The target was pancreas/duodenum homeobox protein 1 from Thermodesulfobacteriota, or possibly a single domain of it.

Target sequence: MSPYGRIFTEDTLQTIFPPERTEAFFEALFGDAEEGSYDISLAYAGNRGQALDFELKLTQRPGKCLACNLTYGLPKVFSRHPVIDVNGIAQAVARAAGAPSADWEFGNTREISRELHVIPLTITLA

Starting minibinder sequence: GLSRREYLEILIEIHQEEIAYHEERVREAEEEGDEEALRFHRRALRRYRRISGKRIRELREELRRQ

Structure prediction before any mutation:
């Protein structure tokens, strides 16, 4: 079992990236959060030493079409998006782990199913 | 921090990139004769042109006030 699994519980991850962030993302993007096709959530997937493997999960909303969206372009978009605030995510993760700082890197979007895509987010503790 | 102007420019760019992505995929599907991809990307393109086009105009209007 990952020693960090006891730190990065669902409750901790929802504090770091709450569901309201999805609404803010689509409100900013479309002017209406109801136009959003997916929910965004942060999940912990394990570690390799001080490199912590997270995922931003894109879960299709009922009656919407996730596959209709440019999810494969989202890593580039999320890297600079102020509502996603990946630097803030990395800082919060570092604080929770007791580290002074952390670096981050997005991987390429992976399609798990038609209803679930994931964007790998590696956070490396200093 | 990111200024309000820079933030609005990023949002406009994201919408433009989404539209351009589907425009390119439509061209590729037409060239390859891939009818499933063509239907998919045409549907997406119609949605994004409607929603994103309106939003880009709103964002540009706000940008002019900055």

No binding was measured, and every structure and outcome described here is a computational prediction.

## Variant 1: position 21

Replacement of Y to W at position 21, in the binder's first helix, left predicted binding about the same. Neither the starting design nor the variant could be placed reliably on the target, so the larger aromatic ring could not be assigned any contacts. The starting design remained the parent sequence.

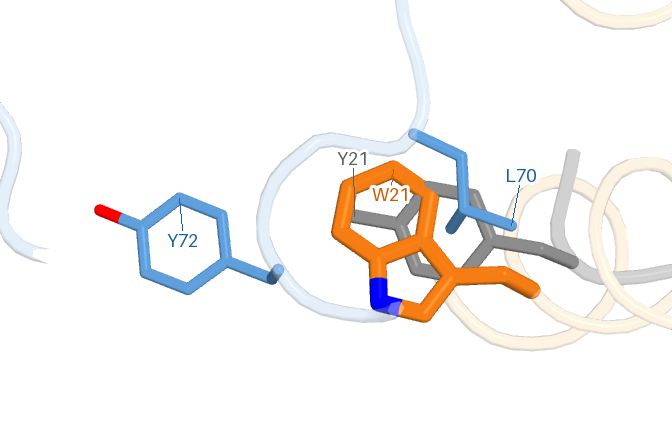
Y to W at position 21, with the old side chain in gray, the new one in orange and target residues L70 and Y72 in blue. In every panel, a dashed line is a polar contact in that particular model; a bond that most other predictions lack is treated as absent in the text.

## Variant 2: position 21

With Y to A at position 21, predicted binding was essentially unchanged. Trimming the aromatic side chain to a methyl group left the binding mode unresolved, and the replacement was not kept.

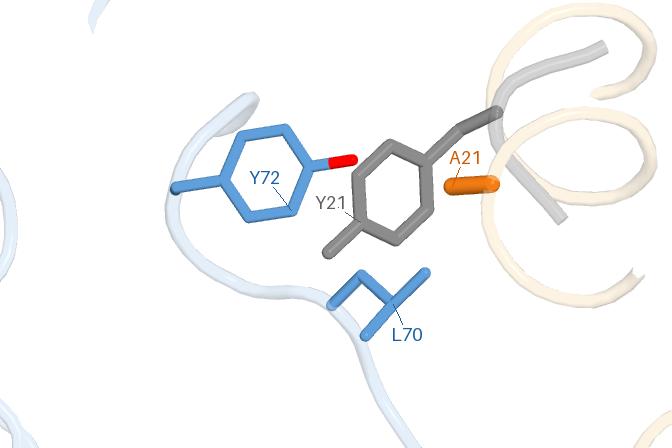
Y to A at position 21, shown with target residues L70 and Y72.

## Variant 3: position 21

Y to I at position 21 made no appreciable difference to predicted binding. A branched aliphatic side chain defined the complex no better than tyrosine had, and the parent sequence was retained.

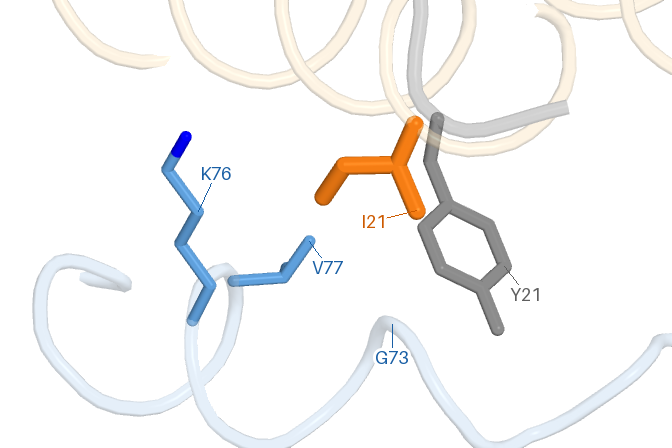
Y to I at position 21, with the old binder overlaid on the new pose and target residues G73, K76 and V77 drawn.

## Variant 4: positions 14 and 22

This variant combined I to N at position 14 with H to I at position 22, and its predicted binding resembled that of the parent sequence. The first helix became more polar at one site and more hydrophobic at the other, but its placement on the target stayed uncertain. Neither replacement was carried forward.

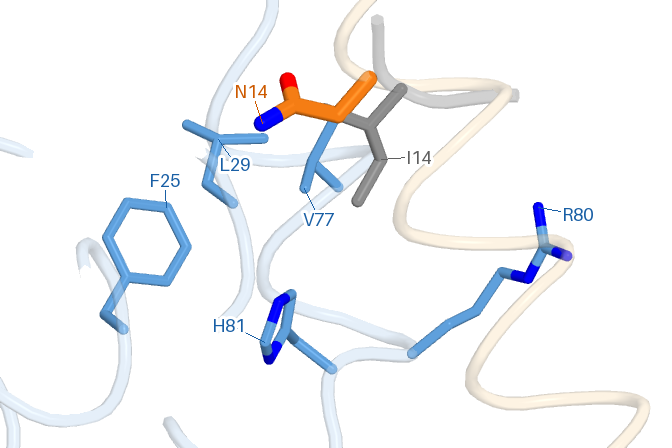
I to N at position 14, shown with target residues F25, L29, V77, R80 and H81.

## Variant 5: position 40

After F to L at position 40, in the binder's second helix, predicted binding stayed level. Leucine preserved hydrophobic character without the aromatic ring, but neither residue gave a dependable model of the complex. The parent sequence kept F40.

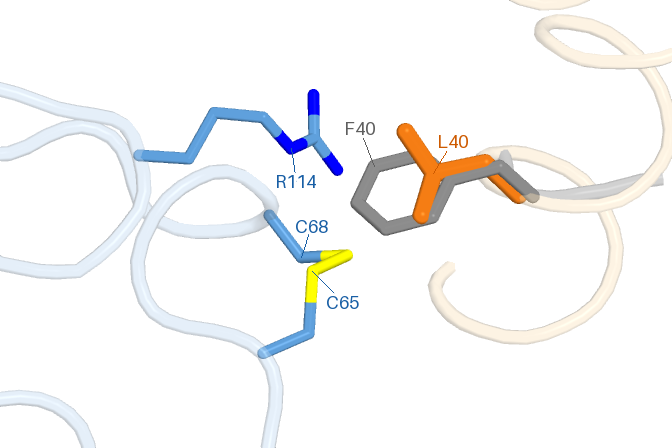
F to L at position 40, with the old binder superposed on the new pose beside target residues C65, C68 and R114.

## Variant 6: position 51

I to K at position 51 had little effect on predicted binding. The replacement put a flexible, positively charged side chain at a hydrophobic site in the second helix. No reliable interface emerged, and it was set aside.

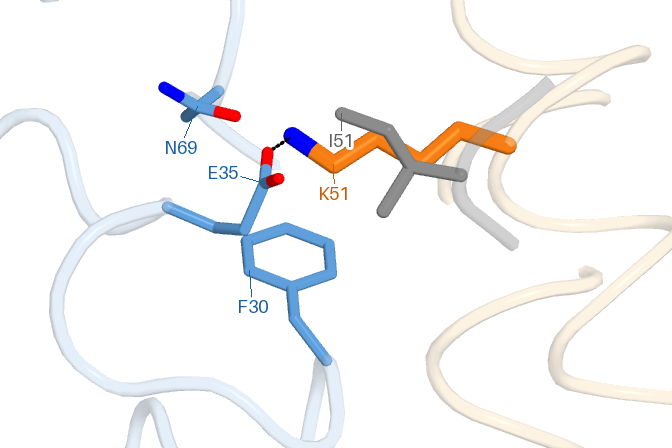
I to K at position 51, shown with target residues F30, E35 and N69.

## Variant 7: positions 21 and 40

Together, Y to E at position 21 and F to M at position 40 left predicted binding much as it was. Each helix lost an aromatic ring, in exchange for a carboxylate in the first and a flexible thioether in the second. The binder's placement remained ambiguous, and neither replacement was adopted.

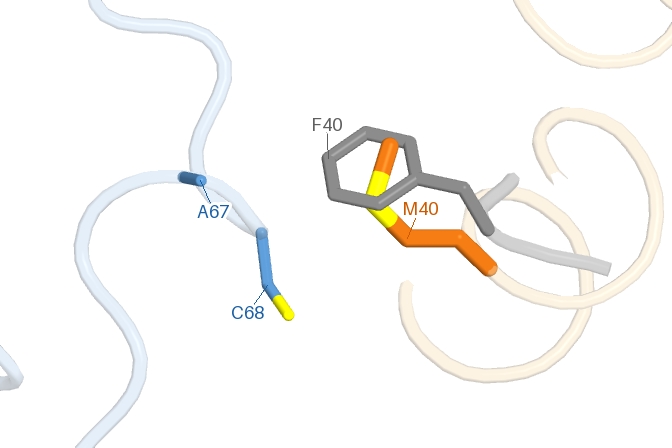
F to M at position 40, shown with target residues A67 and C68.

## Variant 8: position 15

H to K at position 15 weakened predicted binding. An imidazole ring in the first helix gave way to a longer, positively charged side chain. Because neither complex was modelled with confidence, contacts could not explain the loss. The starting design continued as the parent sequence.

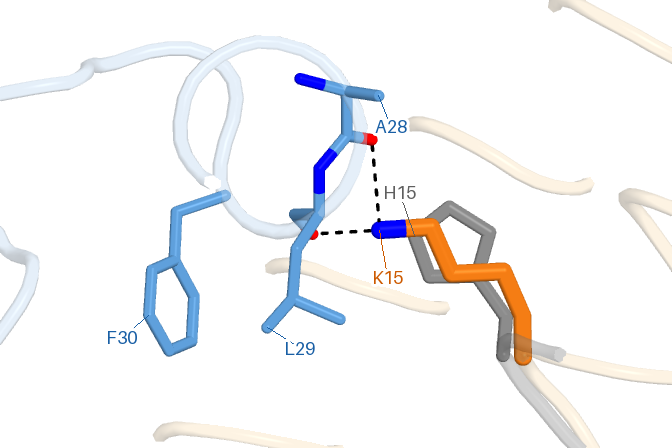
H to K at position 15, with the old binder overlaid on the new pose and target residues A28, L29 and F30 drawn.

## Variant 9: position 51

With I to L at position 51, predicted binding was stronger. The binder now took up a defined position, in which its L51 rested against target L29 and F30. Leucine is the same size as isoleucine but branches farther from the backbone and is more favorable in helices, and either property may have helped it fit this hydrophobic patch. This variant became the parent sequence.

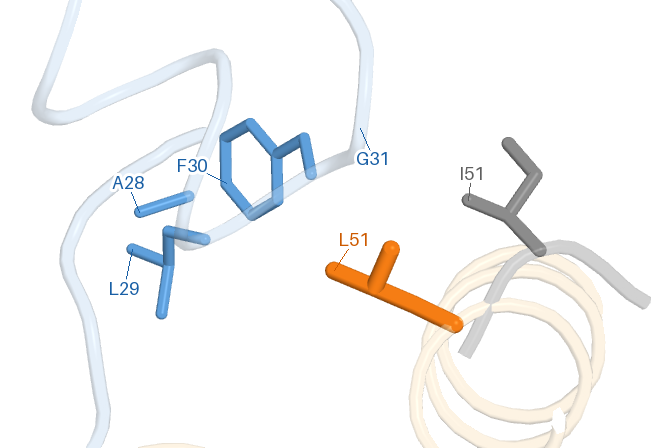
I to L at position 51, with the old binder superposed on the new pose beside target residues A28, L29, F30 and G31.

## Variant 10: position 15

H to A at position 15 produced no clear change in predicted binding. Binder H15 had hydrogen bonded to the backbone of target A28 and L29, whereas alanine made no persistent contact. The histidine's bonding may have offered little net benefit, since polar groups must give up water to pair at an interface. H15 stayed in the parent sequence.

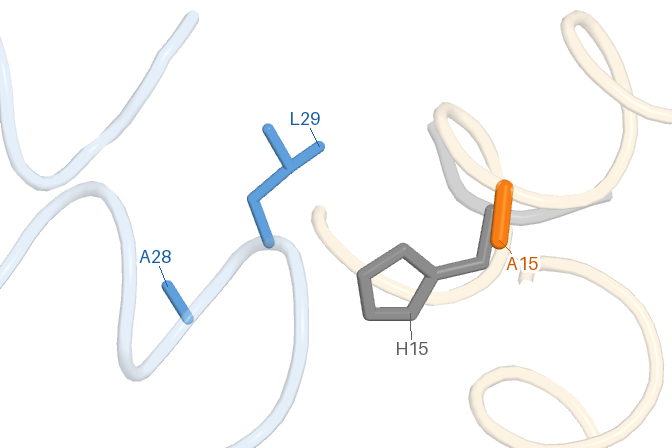
H to A at position 15, shown with target residues A28 and L29.

## Variant 11: positions 11 and 51

Pairing L to M at position 11 with L to I at position 51 made predicted binding weaker. In the parent sequence, L11 in the first helix lay against target A28, and L51 against target L29 and F30. The variant could no longer be positioned reliably. Restoring the starting isoleucine was a plausible cause, given variant 9, but a contribution from binder M11 could not be excluded. Both replacements were discarded.

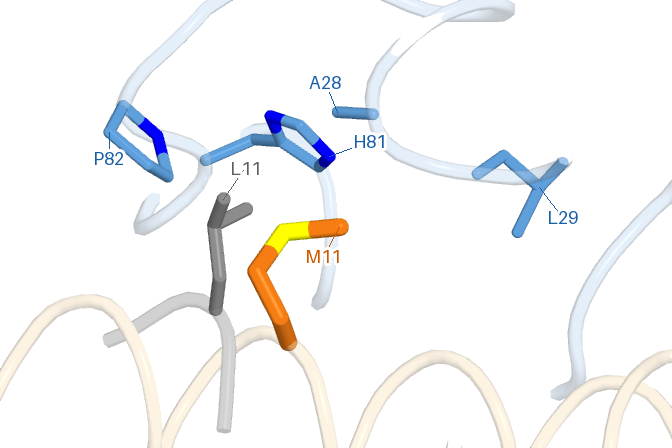
L to M at position 11, shown with target residues A28, L29, H81 and P82.

## Variant 12: position 51

L to M at position 51 strengthened predicted binding. Leucine had contacted target L29 and F30, while methionine met F30 and the adjoining loop residue G31. Glycine leaves the backbone accessible, and the longer, unbranched methionine may have conformed better to this surface at the end of the target helix. M51 was carried forward.

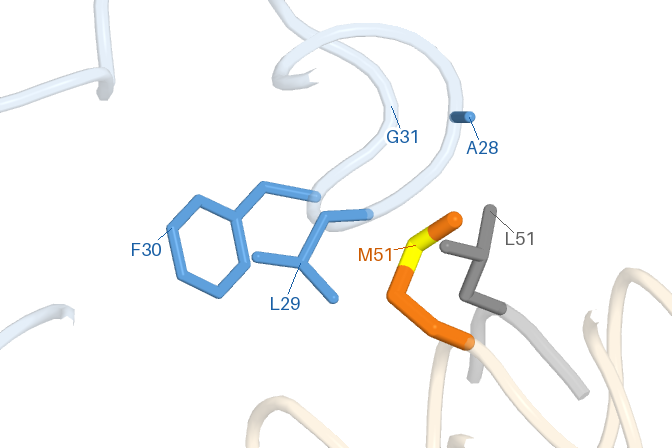
L to M at position 51, shown with target residues A28, L29, F30 and G31.

## Variant 13: position 55

The replacement R to Q at position 55, in the second helix, gave stronger predicted binding. Arginine had hydrogen bonded to the backbone of target E27 and A28 and had also leaned against A28. Glutamine kept only the bonding to the A28 backbone, while binder H15 gained a packing contact with target L29.

The shorter, neutral amide may have satisfied the target backbone at a lower cost in desolvation and lost flexibility, or allowed the first helix to settle more closely. Q55 entered the parent sequence.

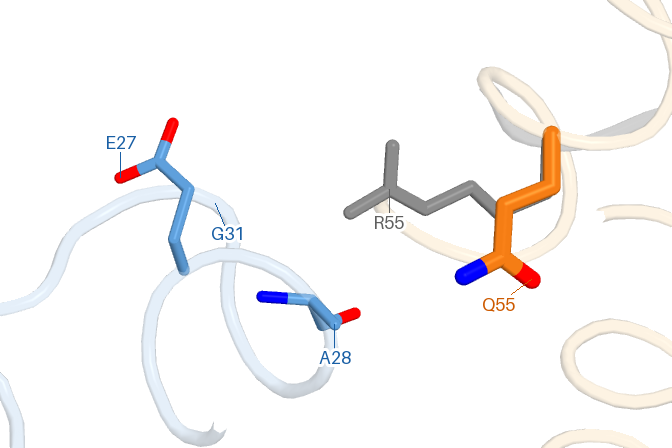
R to Q at position 55, shown with target residues E27, A28 and G31.

## Variant 14: position 18

For E to Q at position 18, in the first helix, predicted binding was comparable to that of the parent sequence. Both side chains lay against target loop residues T71 and Y72 and hydrogen bonded to the Y72 backbone. This suggested that shape and hydrogen bonding mattered more here than negative charge. E18 was retained.

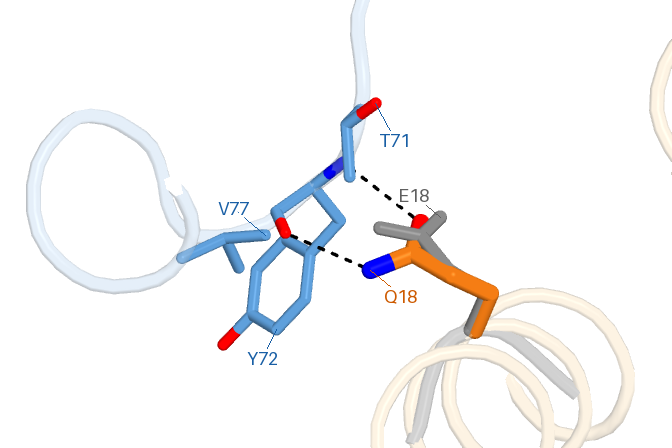
E to Q at position 18, shown with target residues T71, Y72 and V77.

## Variant 15: positions 14 and 44

When I to L at position 14 was combined with A to S at position 44, predicted binding became stronger. Binder L14 preserved the contacts that isoleucine had made with target V77 and H81 and also reached R80, whose long side chain offers nonpolar surface as well as charge. At position 44, in the second helix, neither alanine nor serine engaged the target consistently.

The contacts pointed to improved packing at position 14 as the likelier explanation, but neither replacement was tested alone, so the gain could be assigned only to the pair. Both were carried forward.

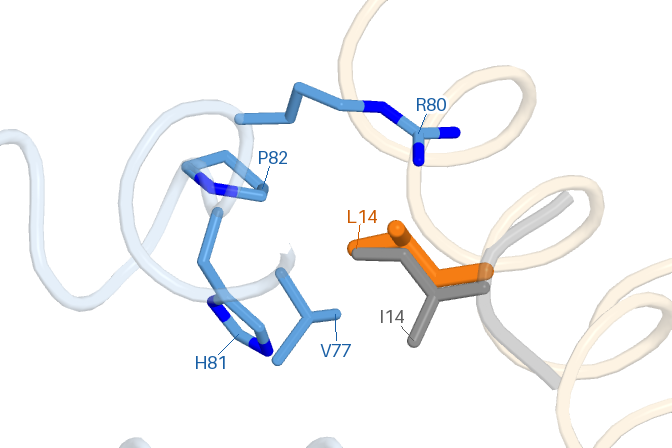
I to L at position 14, shown with target residues V77, R80, H81 and P82.

## Variant 16: position 51

After M to L at position 51, predicted binding was much weaker. In the current parent sequence, methionine spanned target A28, F30 and G31. Leucine still met F30 and G31 but contacted L29 in place of A28.

The direction agreed with variant 12 and suggested that methionine's reach and flexibility suited this surface, although the modest change in contacts did not fully explain so large a loss. The parent sequence kept M51.

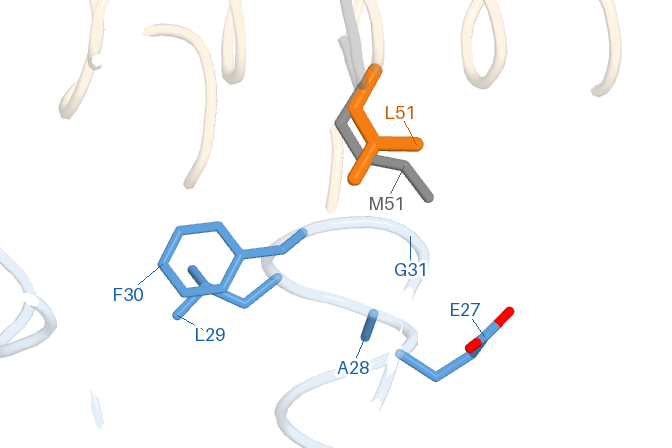
M to L at position 51, shown with target residues E27, A28, L29, F30 and G31.

## Variant 17: position 18

E to Q at position 18, now in a binder carrying L14 and S44, again left predicted binding about the same. Glutamine reproduced glutamate's packing against target T71 and Y72 and its hydrogen bonding to the Y72 backbone. The charge thus appeared dispensable in this background too, but removing it brought no advantage, and E18 remained.

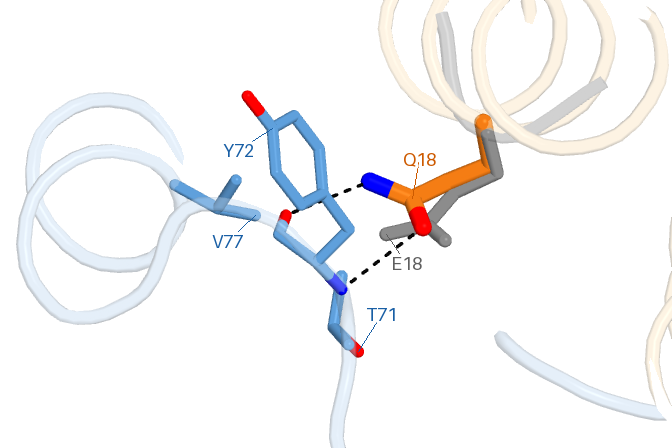
E to Q at position 18, drawn alongside target residues T71, Y72 and V77.

## Variant 18: position 21

Y to A at position 21 made predicted binding far weaker. Binder Y21 had rested against target Y72, whereas alanine only grazed target L70, and the binder shifted on the target. Binder Y7 lost its contact with target V83, and binder E18 lost both its packing against target T71 and its hydrogen bonding to the Y72 backbone. New contacts did not compensate: binder R25 met target L70, binder M51 met target E35, and binder R47 hydrogen bonded to the E35 backbone.

The tyrosine ring probably helped hold the first helix in register. The same replacement had been neutral in variant 2, presumably because there was then no settled interface to disrupt. Y21 was retained.

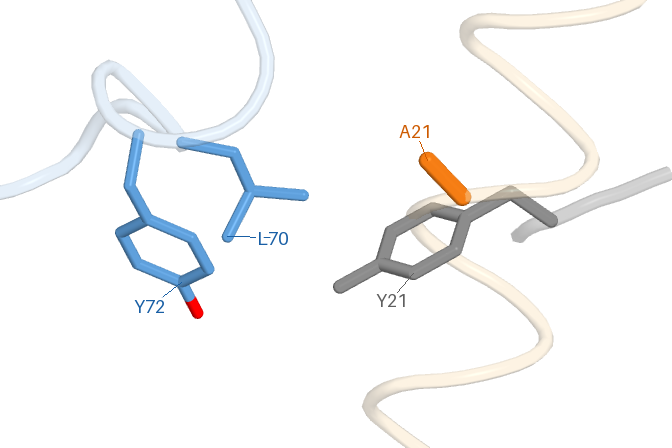
Y to A at position 21, drawn alongside target residues L70 and Y72.

## Final design and interface preferences

The best design was variant 15: GLSRREYLEILIELHQEEIAYHEERVREAEEEGDEEALRFHRRSLRRYRRMSGKQIRELREELRRQ

Relative to the start, it carried I to L at position 14, A to S at position 44, I to M at position 51 and R to Q at position 55. Its predicted binding was far stronger, and its interface was modelled with confidence.

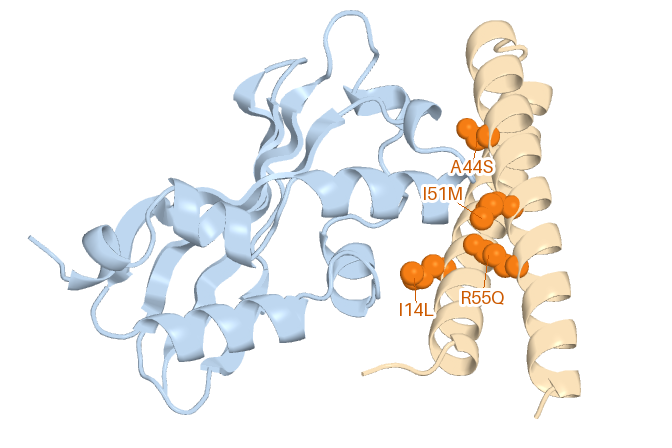
The whole final complex, with the target in pale blue, the binder in pale orange and the side chains that differ from the start as orange spheres.

The predictions favored a binder that covered target residues A28 to G31 with hydrophobic packing and backbone hydrogen bonds. Position 51 was best served by flexible methionine, followed by leucine and then isoleucine, and position 55 by glutamine rather than arginine. Binder H15 also engaged this segment, although alanine was tolerated in an earlier parent sequence.

Against target T71 and Y72, the models favored an aromatic side chain at binder position 21, where tyrosine far outperformed alanine, and either glutamate or glutamine at position 18. Leucine at position 14 fitted against target V77, R80 and H81, though its benefit was seen only together with binder S44.

Other contacts in the final model were not tested individually in a defined interface. Binder Y7, I10 and L11 supplied nonpolar surface around target P82, binder Y48 lay against target L29 and F30, and binder F40 met target C68. Binder E13 and E17 formed salt bridges with target R80, while binder R47 formed one with target E35, hydrogen bonded to N69 and rested on F30.

The predictions argued against lysine at position 15, on evidence from the starting design alone, and most strongly against returning to a branched side chain at position 51 or cutting Y21 back to alanine once the interface had formed.